Engineer: What surface does this 68-residue minibinder cover on its target, a thioredoxin domain-containing protein from Pseudomonadota?

The target sequence is METSRRHLLLAASALALPPALHAQGSPADDAATREKTAPPLPAVGTLLTLPSVDLLDGGHFDPAQARGHVVLLYWWASWCPFCAVVSPYMDQFWRKQRDRGLAMLALSIDRKAEDARAYRQRKGYIFPTGIVTPEVNKVLPKPRGLPITIVVGRDGRVLQAEAGQLFPEDVEAFARYL

The starting binder is MTIEEILDSMSDDDAVQFAMSMEVNMARMIKRAAKKNGVSDEDEARILKLLEAAHDEYLDEVIRERNQ

Predicted starting complex, target first:
């Protein structure tokens, strides 16, 4: 357990917080407010409504076609170092399991679609990816932080929801739901 | 590109997402370590509250720096 890093962060940040930042509606304050008001991870058993999403590879994710599948939802960004650790195992999992009743919808929060597309091309990732848009967020709001992983059962209900970097064995274990 | 170069080029939204992602990942590491080492639920909750407080201060610093 690495408690010393947390204490160093506390010590470094505690002494200089001016009250004026608390009151302002700056662009950075607005961004923080939006993320703080993001929904919590859905509880196991929650019925999720999934969006229709155009995919970066030119395909389309249709929630009607995902019915009866286990759906793996994965939020990421090309600049996210924790996502860089997880994404290779997500790609391996997709390649291995996509013919076993798995549907996958990865959602990039990259502001420019070409950043996500170029990143996927460089890495050789083929898991289905679209971009988070306001329309997508209305249907399926992103929980706080990255990466976010939600496994949805064949009945449309959450089987598992995770915030943060998964280990390879965590991703491999999702196969138990197929 | 280095992590620092990536951060310097980030929009306010991305910088906040990065900061929130740090807290989320640290919390996950703490929960995993607490489970592995048999830490009580009460002690785990106490540690996670300290992380939350530390992160709130860190996020305020990120916001302050970007507002300058």
């Amino acid at each position: 357990m690495e408690t010393s890093r947390r204490h160093l962060l506390l010590a470094a940040s505690a002494l200089a917080l001016p009250p004026a930042l608390h009151a302002q509606g700056s662009p950075a304050d607005d961004a923080a407010t939006r993320e703080k008001t993001a929904p919590p991870l859905p509880a196991v058993g929650t019925l999720l409504t999934l969006p229709s999403v155009d995919l970066l590879d030119g395909g389309h994710f249709d929630p009607a076609q995902a019915r009866g599948h286990v759906v793996l939802l994965y939020w990421w960004a090309s600049w996210c170092p924790f996502c860089a650790v997880v994404s290779p195992y997500m790609d391996q999992f997709w390649r291995k399991q996509r013919d076993r009743g798995l549907a996958m919808l990865a959602l990039s929060i990259d502001r420019k679609a070409e950043d996500a597309r170029a990143y996927r091309q460089r890495k050789g990732y083929i898991f289905p990816t679209g971009i988070v848009t306001p329309e997508v967020n209305k249907v399926l709001p992103k929980p706080r932080g990255l990466p976010i992983t939600i496994v949805v059962g064949r009945d449309g209900r959450v089987l598992q929801a995770e915030a943060g970097q998964l280990f390879p064995e965590d991703v491999e274990a999702f196969a138990r739901y197929l | 590109m280095t992590i620092e170069e990536i951060l310097d080029s980030m929009s306010d939204d991305d910088a906040v997402q990065f900061a929130m992602s740090m807290e989320v990942n640290m919390a996950r590491m703490i929960k995993r370590a607490a489970k592995k080492n048999g830490v009580s639920d009460e002690d785990e909750a106490r540690i996670l509250k300290l992380l939350e407080a530390a992160h709130d201060e860190y996020l305020d610093e990120v916001i302050r720096e970007r507002n300058q």

Analyst: It covers a hydrophobic patch formed by target W79, P81, F82, I109 and L146, with accessible backbone at L146 and Q165. Charged target residues, including R34, E35, R111, K142 and E162, border it. The binder's second helix makes most of the contacts. All structures and outcomes here are computed, and none has been checked by experiment.

Engineer: What does Q17->E do in that helix?

Analyst: Binder Q17 hydrogen-bonds to target E35 and K142 and rests against W79 and I109. With glutamate, computed binding goes up, and this becomes the parent sequence. The pose shifts, and E17 keeps that packing while forming salt bridges with target R34 and K142. These probably outweigh repulsion from nearby target E35.

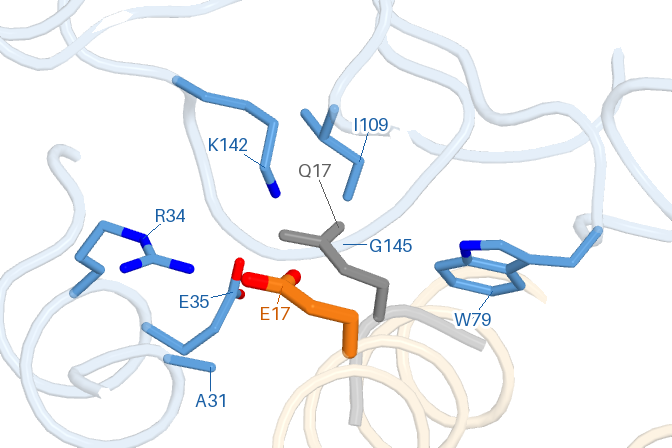
Q17->E is shown with the old side chain gray, the new one orange, and target residues including R34, E35 and K142 blue. These views use one predicted model apiece and draw its polar contacts as dashes; the text goes by what most predictions agree on, which may be fewer bonds.

Engineer: How about A19->Y/R32->F/L59->E/E65->W?

Analyst: Binder A19 touches target P18, and R32 touches target F167. In the third helix, L59 lies against target A32, E35 and K36, while E65 grazes target L21 and A23. The variant is predicted to bind far worse and has no reliable placement. Putting a carboxylate near target E35 may contribute, but the replacements cannot be separated.

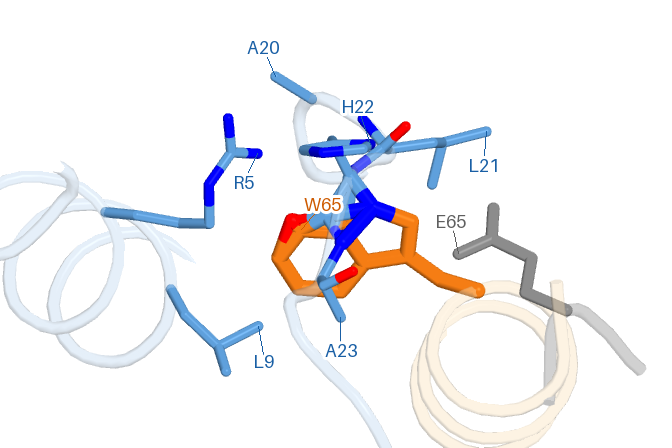
E65->W is shown with target residues including L21, H22 and A23.

Engineer: And S21->F/M26->V/Y58->M/E61->S?

Analyst: Binder S21 sits against target F82 and L146, hydrogen-bonding to the L146 backbone. Y58 touches target P18, while M26 and E61 make no lasting contact. Computed binding drops sharply. In a shifted pose, F21 reaches target E35, W79, I109, G145 and L146, but the hydrogen bond is gone. The site plausibly suits a small polar group, though the other replacements may matter too.

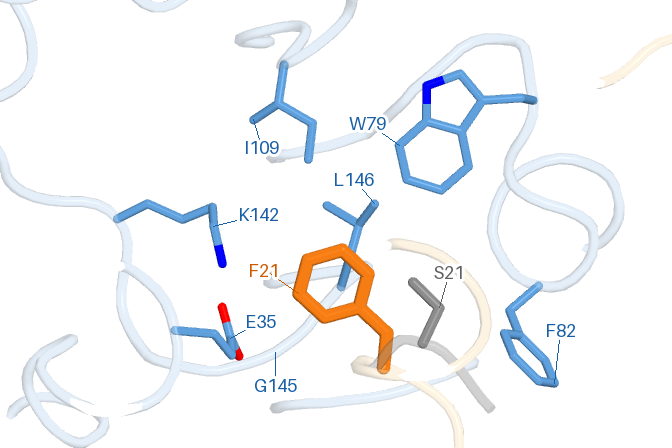
S21->F is shown with target residues including W79, F82 and L146.

Engineer: What happens with D13->E alone?

Analyst: In the parent sequence, binder D13 touches target A31 and forms a salt bridge with R111. The replacement is computed to be unfavorable. E13 finds no stable partner, the pose shifts, and binder E17 loses its bridge to target R34. The charge is the same, so the extra length seems to fit poorly in this setting.

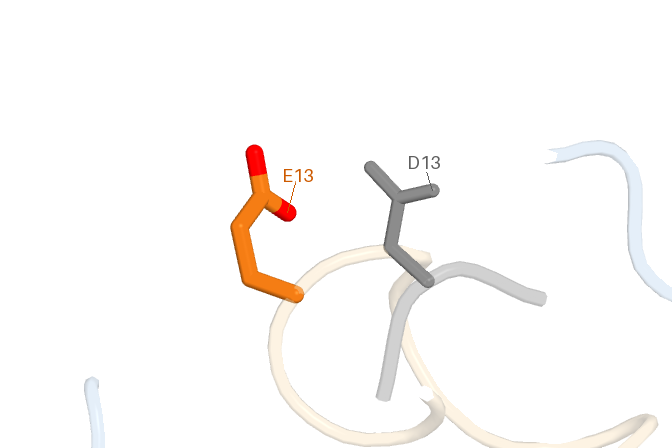
D13->E is shown with the old binder laid onto the new pose and no target residue close enough to draw.

Engineer: What about M22->I?

Analyst: Binder M22 leans on target F82. This variant is predicted to bind worse. Isoleucine still touches F82, but the binder adopts a different pose. The local contact does not explain the loss.

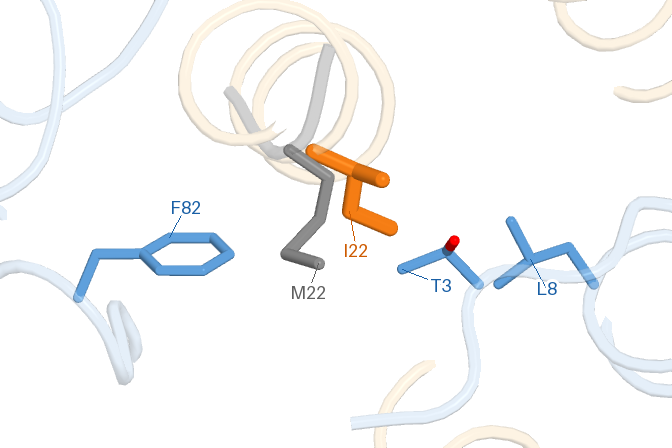
M22->I is shown with target T3, L8 and F82, the old binder laid onto the new pose.

Engineer: And L51->Y, in the third helix?

Analyst: Binder L51 has no consistent contact with the target. Computed binding goes down. Tyrosine only brushes target S13, so the contacts offer little explanation. It might disturb the binder's own packing.

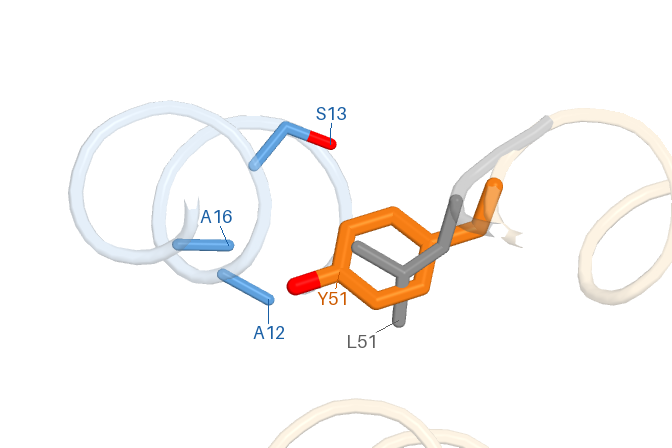
L51->Y is shown with target A12, S13 and A16.

Engineer: How does E17->H/M26->S/L59->K/E65->F fare?

Analyst: Binder E17 pairs with target R34 and K142, and L59 meets target A32, E35 and K36. E65 skims target L21 and A23, and M26 has no regular partner. Predicted binding is far worse, and no dependable pose emerges. Removing the charge at position 17 is a reasonable suspect, though it is not isolated here.

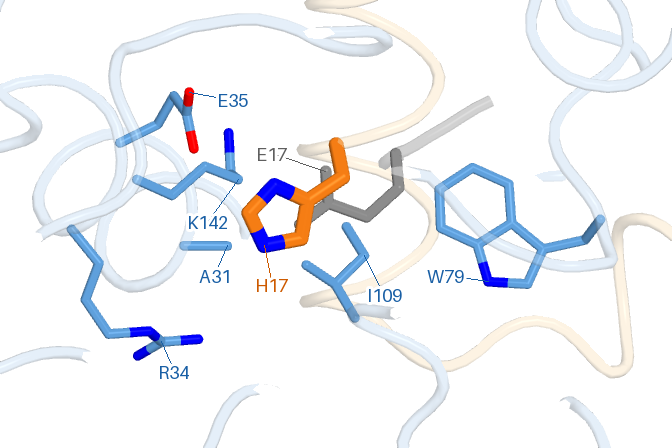
E17->H is shown with target residues including R34, E35 and K142.

Engineer: What of S21->N/R28->K/I47->Q/A54->G?

Analyst: Binder S21 bonds to the target's L146 backbone. R28 forms a salt bridge with target E162 and hydrogen-bonds to the backbone of A163 and Q165. Binder I47 and A54 lack steady contacts. The combination is computed to be strongly unfavorable, and the binder's placement becomes uncertain. Lysine cannot reproduce arginine's spread of hydrogen bonds, asparagine is larger than serine, and glycine tends to weaken helices. Any of these could contribute.

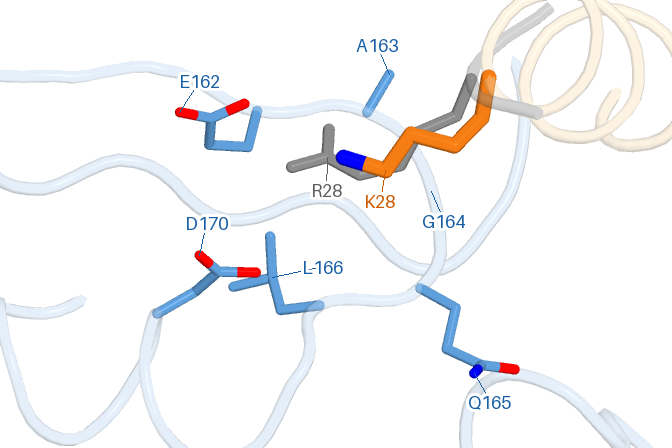
R28->K is shown with target residues including E162, A163 and Q165, the variant laid onto the parent sequence's pose.

Engineer: And D12->V/D13->I/M20->S/A54->Y?

Analyst: Binder D12 grazes target L21 and H22, D13 contacts target A31 and R111, and M20 lies against target E35 and R144. A54 has no stable contact. Computed binding falls. The pose shifts, and I13 keeps the packing but cannot form the salt bridge to target R111. S20 adds a hydrogen bond to target E35, which perhaps fails to offset the lost charge pair.

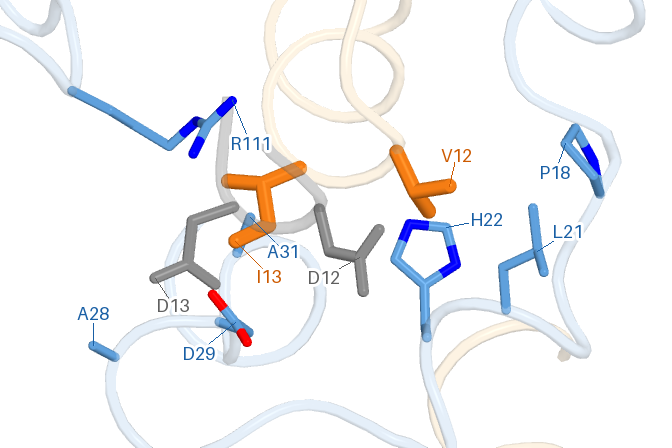
D12->V/D13->I is shown with target residues including P18, A31 and R111.

Engineer: What about D12->P/D13->E/M20->F/M22->I?

Analyst: Binder D12, D13 and M20 have the contacts just described, and M22 touches target F82. This variant is predicted to bind better and becomes the parent sequence, retaining E17. In a shifted pose, P12 settles against target P27 and A28. E13 keeps the bridge to target R111 and reaches P27, F20 spans target E35, K36 and R144, and I22 stays on target F82. Binder E17 loses its bridge to target R34.

Proline often suits the start of a helix, and an aromatic ring can cover the carbon stems of charged side chains. Since D13->E and M22->I are each unfavorable alone, P12 or F20 may compensate for them or change how they fit. No single replacement can take the credit.

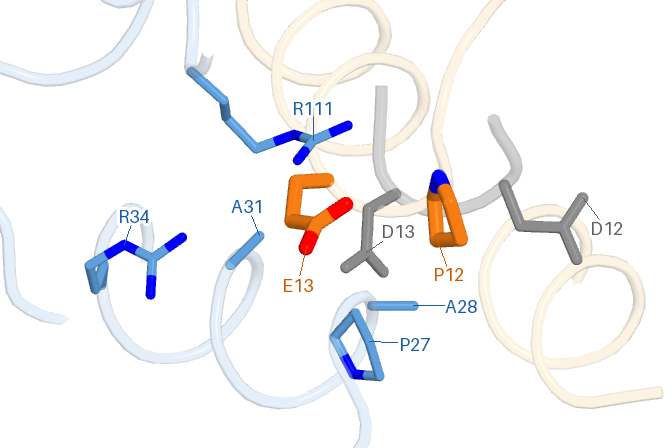
D12->P/D13->E is shown with target residues including P27, A28 and R111, the old binder laid onto the new pose.

Engineer: From there, what does E13->W/V24->F/A53->E/I63->W do?

Analyst: Binder E13 pairs with target R111, V24 touches target R144 and G145, and I63 touches target A28. A53 has no lasting partner. Computed binding goes down steeply, leaving no trustworthy pose. The large rings may crowd the interface, and tryptophan at position 13 also removes a paired charge.

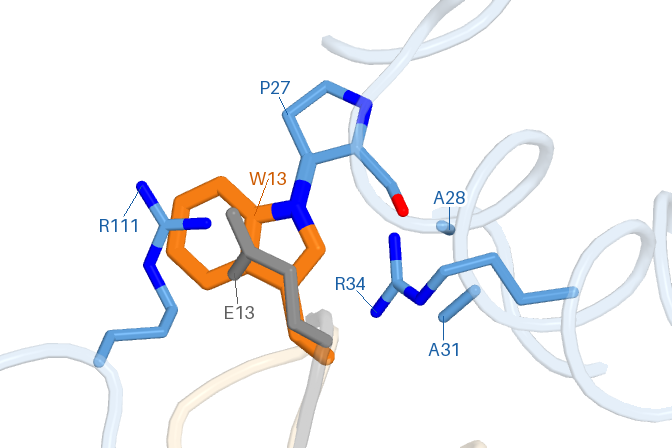
E13->W is shown with target residues including P27, A31 and R111.

Engineer: And P12->D/E17->Q/F20->Y/A45->N?

Analyst: Binder P12 rests on target P27 and A28, E17 pairs with target K142, and F20 covers target E35, K36 and R144. A45 makes no regular contact. The set is computed to be unfavorable. D12 and Y20 keep the same neighbors, while Q17 trades the salt bridge for hydrogen bonds to target E35 and K142. That fits the earlier preference for glutamate, although packing by binder E13 and V16 is also reduced.

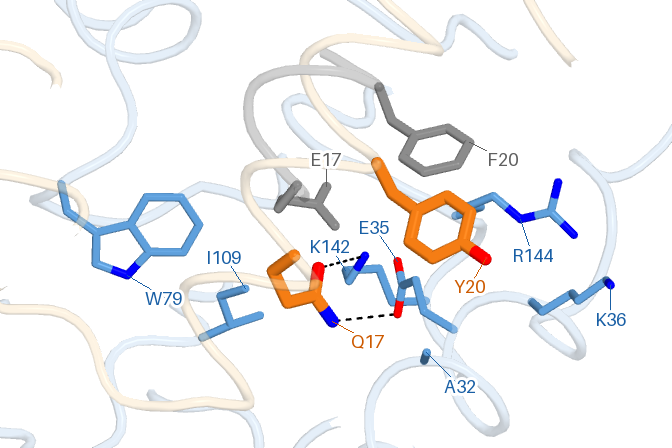
E17->Q/F20->Y is shown with target residues including E35, K36, K142 and R144.

Engineer: How about I22->V/N25->L/A53->L/E57->Y?

Analyst: Binder I22 and N25 touch target F82. N25 also meets target G164 and hydrogen-bonds to the backbone of L146 and Q165. Binder A53 and E57 have no consistent partners. The variant is predicted to bind much worse. V22 and L25 still reach target F82, but leucine has no amide to make those backbone bonds. Their loss is the likeliest cause, though other replacements accompany it.

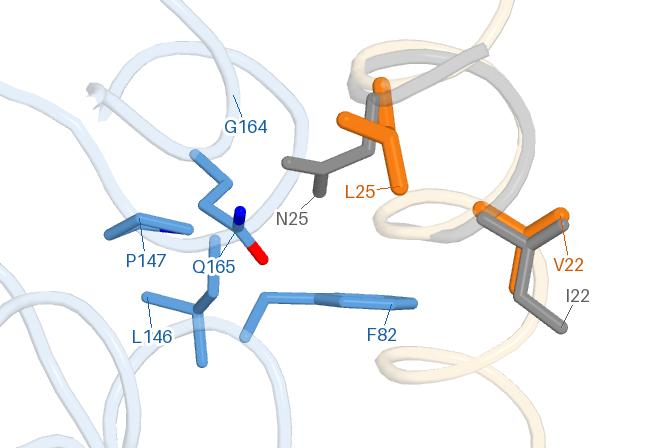
I22->V/N25->L is shown with target residues including F82, L146 and Q165.

Engineer: What happens with D14->N/E17->L/F20->A/E44->T?

Analyst: Binder D14 hydrogen-bonds to target W79, E17 bridges to target K142, and F20 lies across target E35, K36 and R144. E44 lacks a steady contact. There is a large fall in computed binding. N14 keeps its hydrogen bond, but L17 loses the salt bridge and A20 reaches only target E35. Lost charge pairing and coverage probably matter, despite new salt bridges elsewhere.

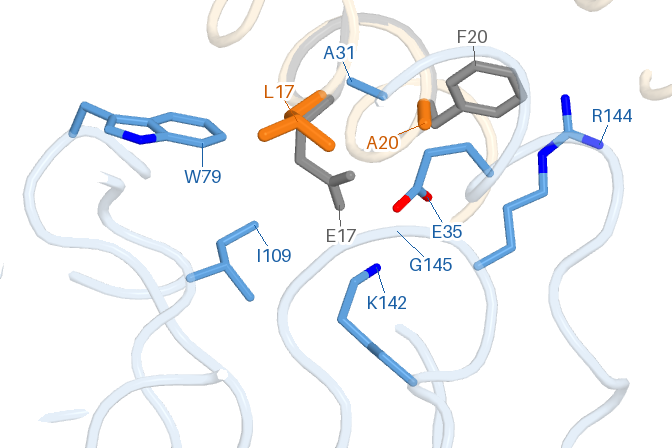
E17->L/F20->A is shown with target residues including E35, W79, K142 and R144.

Engineer: And E57->Q?

Analyst: Binder E57, in the third helix, has no persistent target contact. Computed binding stays about the same, and the parent sequence is kept. Glutamine finds no steady partner either, so this charge appears to matter little.

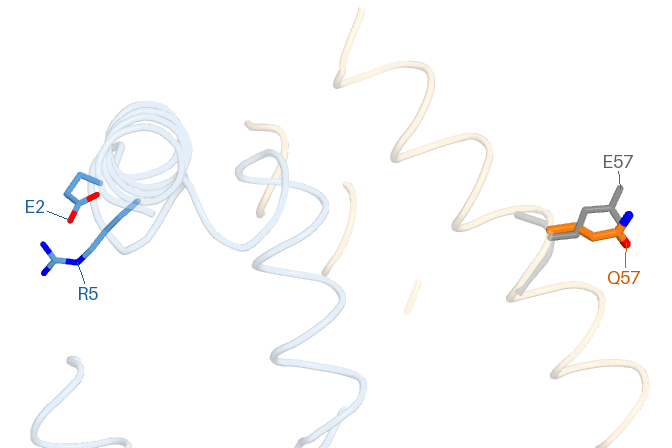
E57->Q is shown with target E2 and R5.

Engineer: Which design comes out best overall?

Analyst: The one carrying D12->P/D13->E/Q17->E/M20->F/M22->I. It is predicted to bind far better than the start, with a confidently modelled interface.

Its sequence is MTIEEILDSMSPEDAVEFAFSIEVNMARMIKRAAKKNGVSDEDEARILKLLEAAHDEYLDEVIRERNQ

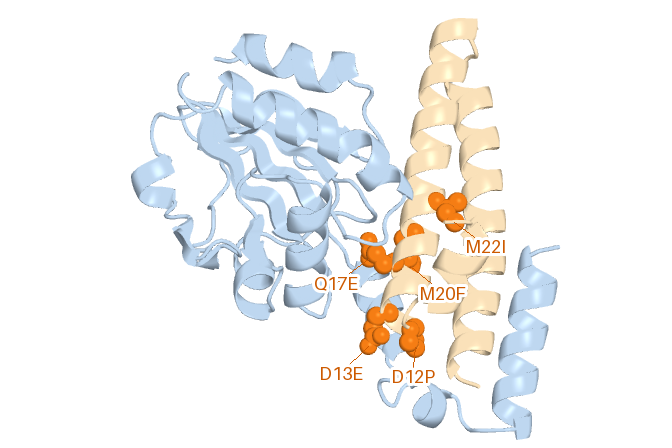
The final complex is shown with the target pale blue, the binder pale orange, and side chains that differ from the start as orange spheres.

Engineer: What does this target want from a binder?

Analyst: The predictions favor a helix that covers target W79, P81 and F82 with hydrophobic side chains, here binder M10, F18 and I22, and places polar groups precisely alongside. Glutamate at binder position 17, paired with target K142, has the clearest support because its gain appears in isolation. Combined replacements suggest keeping small, polar S21 and the amide of N25 for the target's backbone, and R28 for target E162 and the adjoining backbone.

The predictions also favor binder P12 against target P27 and A28, an acid at position 13 facing target R111, and F20 across target E35, K36 and R144. These succeed as a set with I22, whereas E13 or I22 introduced alone lowers computed binding.

They disfavor combinations that remove the backbone hydrogen bonds or the charges at binder positions 13 and 17, shrink position 20, or put bulky rings at 13, 21 and 24. Even positions without steady contacts need care: E57->Q is computed to be neutral, but L51->Y unfavorable.